Design review of a minibinder against a DUF4268 domain-containing protein

The target was a DUF4268 domain-containing protein from Flavobacteriales.

Target sequence: MERISNDIQVLMNAVELKVENFELKSGEKIIAYLSEFPTISGFPYKIILVEASDGNIHSKFRQWDTSYNISQWTHGIYNLDRLKIIIDEKILSIADQTILKNELSKLTQIKLPESIRDEKAMILDGSKWKFGISLANKNVDYVWTASTEKINLFVPIIELIRKQYLDRI

Starting binder sequence: RRRNRFDGMSRLNVILHALFALLAAKRRGDDSEDARELRRFVRRVARDFVRGRATDEMFDDLRDMLDEFVRDRERRR

Every structure and every effect on binding described here came from computation, and none was measured.

The first design carried A24H, and its predicted binding was stronger than that of the starting binder. A24, in the binder's first helix, had made no consistent contact with the target. The histidine hydrogen-bonded to target R3 and D7 and lay against R3 and I4. Its ring can both donate and accept hydrogen bonds, which probably suited this charged edge of the site. Elsewhere, binder S10 gained a backbone hydrogen bond to target D125, while binder H17 lost its bond to target S5. This design became the incumbent, the best so far and the base for further mutations.

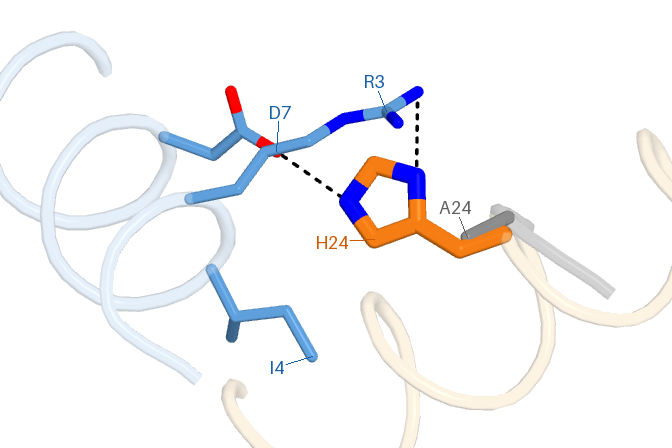
A24H beside target R3, I4 and D7, with the old side chain in gray, the new one in orange and the target's residues in blue. The close-ups each come from a single predicted structure, whose polar contacts are dashed; only those that persist from model to model count as bonds in the text.

The second design combined L16M, H17W and R43S, and predicted binding fell far below the incumbent's. In the first helix, binder L16 had rested on target I8 and L11, whereas the methionine met M12, V15, W64 and W73. The tryptophan at 17 kept target I8 but traded M1 and I4 for S5 and M12. In the second helix, binder R43 had lain against target T74 and H75 and hydrogen-bonded to the T74 backbone, and the short serine only grazed T74. The binder shifted, gaining contacts with target T39 and I40 but losing the hydrogen bonds from its S10 to target D125. The new hydrophobic contacts may have reflected a displaced helix more than a better fit, though no one mutation could be blamed.

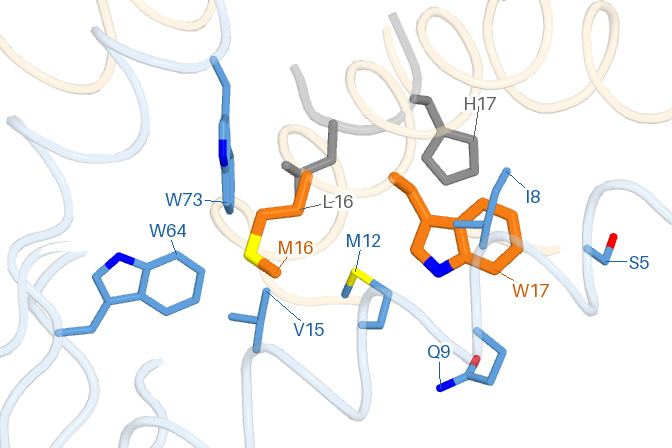
L16M and H17W with target S5, I8, M12, V15, W64 and W73.

The third design, N13E alone, weakened predicted binding. Binder N13, in the first helix, had sat against target D125 and hydrogen-bonded to it. The glutamate merely brushed target I8, and binder S10 lost its hold on D125 as well. An asparagine amide can donate a hydrogen bond to aspartate, while a glutamate carboxylate normally cannot and carries the same charge. Repulsion was therefore a likely reason that the neighbouring contacts went too.

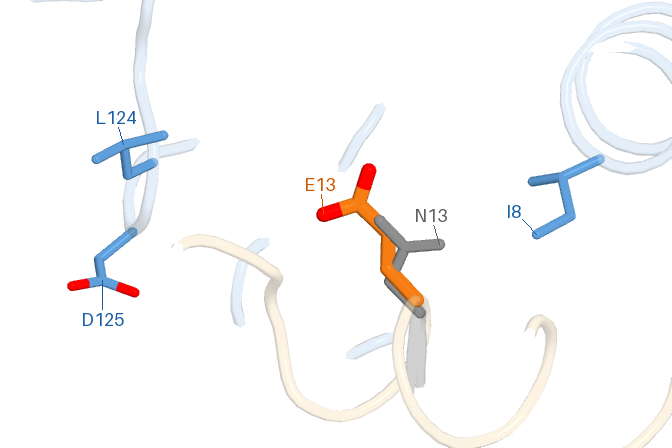
N13E with target I8, L124 and D125.

With F49I, the fourth design also had weaker predicted binding than the incumbent. Binder F49, in the second helix, had made only slight contact with target S41, and the isoleucine settled against F43 and S67. That looked like a local gain, but the hydrogen bond from the binder S10 side chain to target D125 disappeared, as did the packing of binder N13 on D125 and binder L19 on target T74. The smaller, branched side chain may have changed how the binder's helices sat on the target.

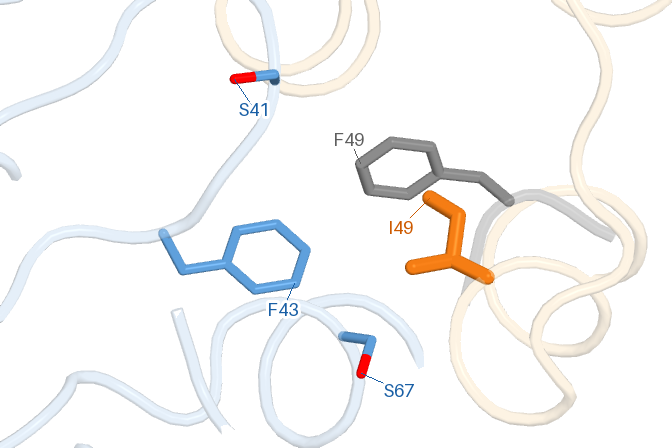
F49I with target S41, F43 and S67.

The fifth design brought together S10H, A21L and V50N, and predicted binding was essentially unchanged. In the loop before the first helix, histidine preserved the serine's backbone and side-chain hydrogen bonds to target D125 and also reached I40. Leucine at 21 lay against target I4, which the alanine had only skimmed. In the second helix, V50 had contacted target S67 and I70, and the asparagine gave up I70 while hydrogen-bonding to S67. Binder F49 picked up I70 instead. Gains and losses may have cancelled, or each may have been small. The incumbent stayed.

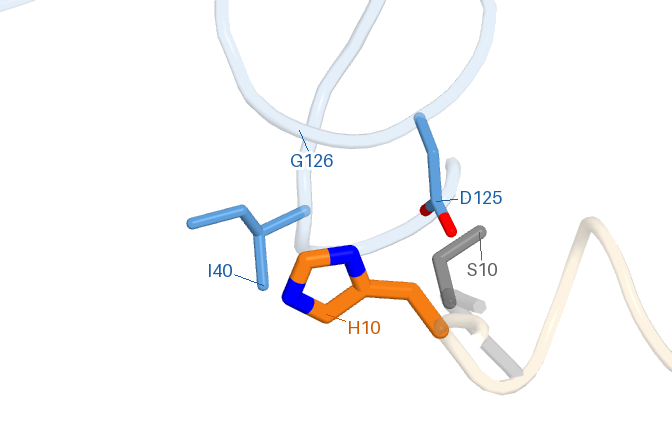
S10H with target I40, D125 and G126.

V50T, the sixth design, likewise left predicted binding about level with the incumbent's. Threonine has nearly the shape of valine, with a hydroxyl in place of a methyl, and it kept the contact with target S67 while losing I70. Together with the asparagine result, this suggested that binder position 50 tolerated a small polar residue and that its contact with I70 mattered little. The mutation was not kept.

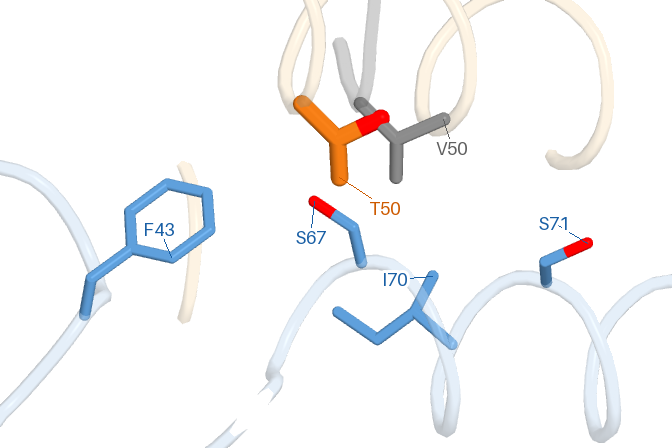
V50T with target F43, S67, I70 and S71.

The seventh design carried G8A, F20L and A46L, and predicted binding was much weaker. No reliable bound arrangement emerged, so only the former contacts could be read. Binder G8, in the loop, had been marginally in touch with target D125, as had binder A46, in the second helix, with target I70 and T74. Binder F20, in the first helix, had covered target I4, D7, I8 and L80. Losing that broad ring was a plausible cause, but so was stiffening the loop or crowding the space around position 46.

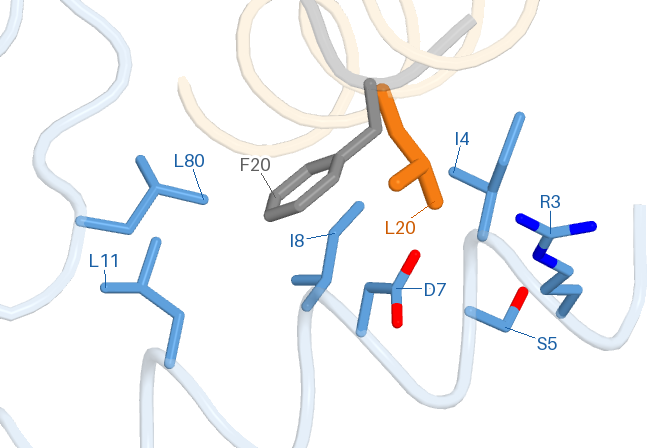
F20L, laid onto the incumbent's pose, with target I4, D7, I8, L11 and L80.

Predicted binding dropped sharply again in the eighth design, which combined M9K, L12A and R43K. The binder could not be placed with confidence. Its loop residue M9 had hardly met target D125, but its L12, in the first helix, had nestled against target G42, T66 and I70. An alanine would be expected to leave much of that space empty. Lysine at 43 retained the charge of arginine but might not have reproduced its bond to the target T74 backbone. These effects could not be separated.

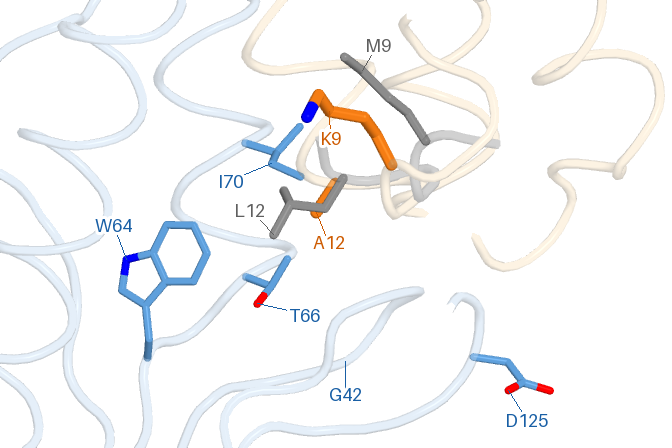
L12A and M9K with target G42, W64, T66, I70 and D125.

The ninth design, with L19H, A21L and R43N, was predicted to bind far more weakly than the incumbent. Binder L19, in the first helix, had lain on target W73 and T74, and the histidine contacted W73 and Y78 instead. Leucine at 21 met target I4 and I8. Asparagine at 43 still touched target T74 but lost the backbone hydrogen bond and H75, and binder N13 came away from target D125. Since A21L had appeared in a design without net loss, suspicion fell more on the polar ring at 19, beside an aromatic surface, and on the shorter side chain at 43.

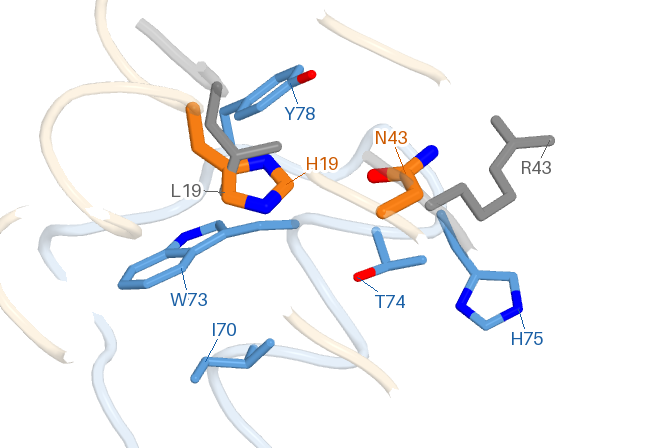
L19H and R43N with target I70, W73, T74, H75 and Y78.

The tenth design joined S10E, L19V and L22Q, and it too showed a large loss in predicted binding. The glutamate at 10 made no lasting contact where serine had hydrogen-bonded to target D125. Valine at 19 scarcely reached target W73 and T74, and glutamine at 22, a first-helix position previously clear of the target, only brushed the same residues. The binder moved, separating its N13 from target D125 and its F6 from target M1. An acid near D125 echoed N13E, although the shortened side chain at 19 could also have contributed.

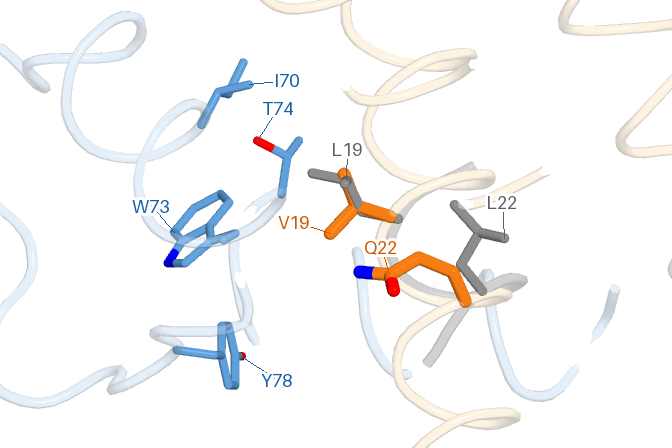
L19V and L22Q with target I70, W73, T74 and Y78.

The eleventh design carried L19I, K26R and F49W, and predicted binding became stronger. Isoleucine at 19 kept target W73 and T74 and added Y78. Further along the first helix, K26 had had no stable partner, whereas the arginine lay against target Y78 and hydrogen-bonded to the G76 backbone, a good use of its flat, donor-rich end. Tryptophan at 49 replaced a faint contact with target S41 by packing against F43 and T66. Binder N13 also gained target L124, while binder V50 lost I70. Each mutation added contacts, so the credit belonged to the set. All three were carried forward with H24 in the new incumbent.

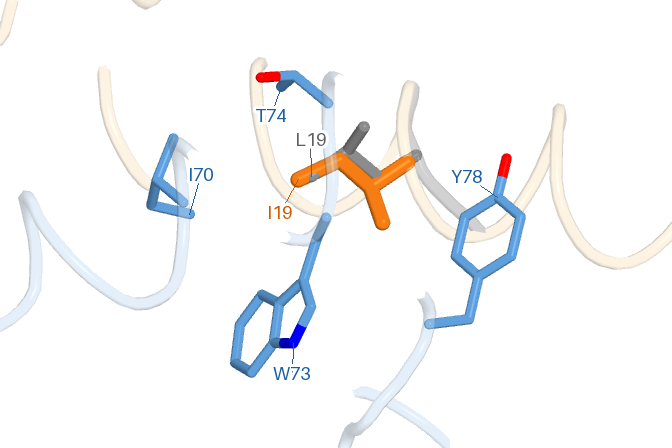
L19I with target I70, W73, T74 and Y78.

In the twelfth design, W49Y made predicted binding weaker than the new incumbent's. The tyrosine hydrogen-bonded to the backbone of target S41 but gave up F43 and T66, and binder L12 lost target T66 and I70. The larger indole apparently filled this corner better and may have helped seat L12. As with F49I, a new contact at 49 came with losses elsewhere.

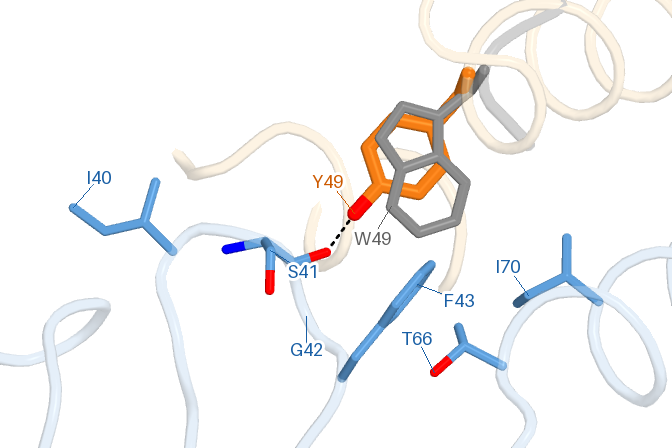
W49Y with target S41, G42, F43, T66 and I70.

The thirteenth design combined L16E, F20L and V50Q, giving far weaker predicted binding and no dependable model of the complex. In the incumbent, binder L16 sat among target I8, L11, W73 and L124, and binder F20 spanned target I4, D7, I8, L11 and L80. Putting a charge into this largely hydrophobic patch while shrinking the adjacent ring would be expected to cost a great deal. Binder V50 had touched only target S67 and had tolerated other polar residues, making the glutamine a less likely cause.

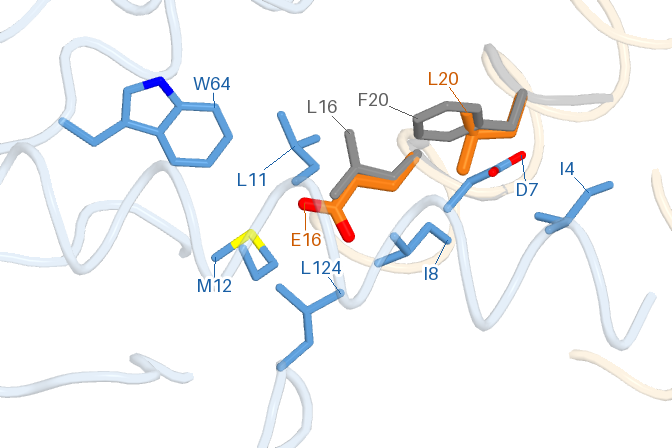
F20L and L16E, laid onto the incumbent's pose, with target I4, D7, I8, L11 and L124.

F6Q, L16E and R47V made up the fourteenth design, whose predicted binding was also greatly weakened. Again the binder's position was uncertain. Its loop residue F6 had contacted only target M1, and its second-helix R47 had no regular partner on the target. L16E had now accompanied a large loss with F20 intact, which strengthened the inference that the patch around target I8 and L11 rejected a buried carboxylate, although the mutation was never tried alone.

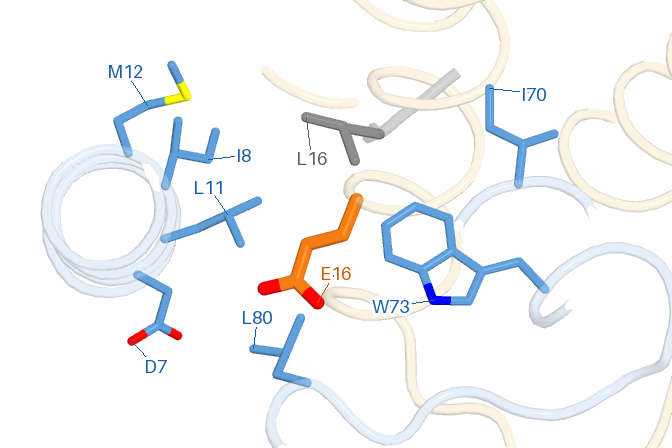
L16E with target D7, I8, L11, W73 and L80.

The fifteenth design changed only F20V, and that was enough to weaken predicted binding severely. Valine still met target I4, D7 and I8 but fell short of L11 and L80. Binder L16 exchanged target L11 for M12, binder L12 lost target T66, and binder R26 lost its packing on target Y78. The phenylalanine thus appeared to anchor the whole first helix, consistent with the large losses in both designs containing F20L.

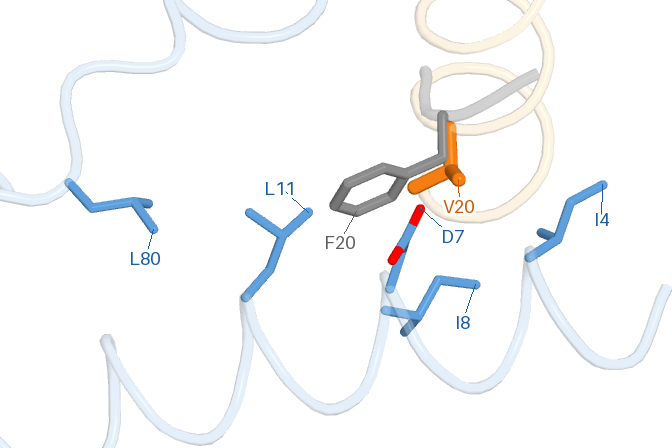
F20V with target I4, D7, I8, L11 and L80.

The best design overall was the eleventh, which differed from the start by L19I, A24H, K26R and F49W. Its predicted binding was far stronger than the starting binder's, and its interface was modelled with confidence.

Final binder sequence: RRRNRFDGMSRLNVILHAIFALLHARRRGDDSEDARELRRFVRRVARDWVRGRATDEMFDDLRDMLDEFVRDRERRR

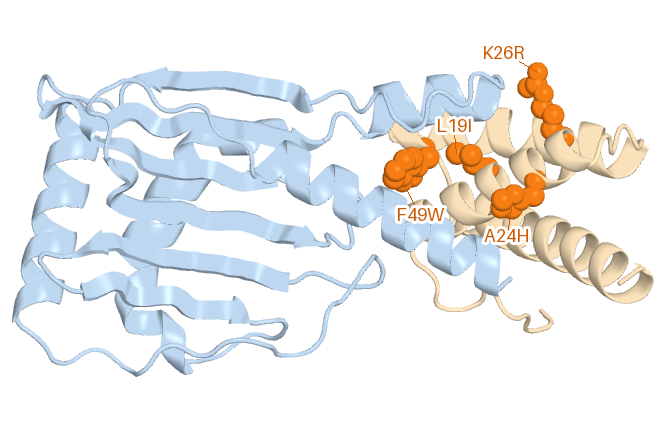
The whole final complex, with the target in pale blue, the binder in pale orange and the side chains that differ from the start as orange spheres.

Taken together, the predictions favored a binder whose first helix presented a hydrophobic face to this target. The clearest need was a large side chain at binder position 20, with phenylalanine reaching target L11 and L80. With less direct evidence, they favored leucine at 16 against target I8 and L11, leucine at 12 against target T66 and I70, and isoleucine or leucine at 19 against target W73 and T74. On the second helix, tryptophan at 49 was preferred beside target F43 and T66, while position 50 accepted small polar residues.

Around that core, the predictions favored hydrogen-bond donors at binder positions 10 and 13 facing target D125, histidine at 24 by target R3 and D7, and arginine at 26 by target G76 and Y78. Arginine at 43, beside target T74 and H75, seemed worth keeping, though it was only ever replaced in combination. They argued against acids near target D125, charge in the hydrophobic patch, smaller side chains at the core positions, and any new local contact that came at the cost of established ones.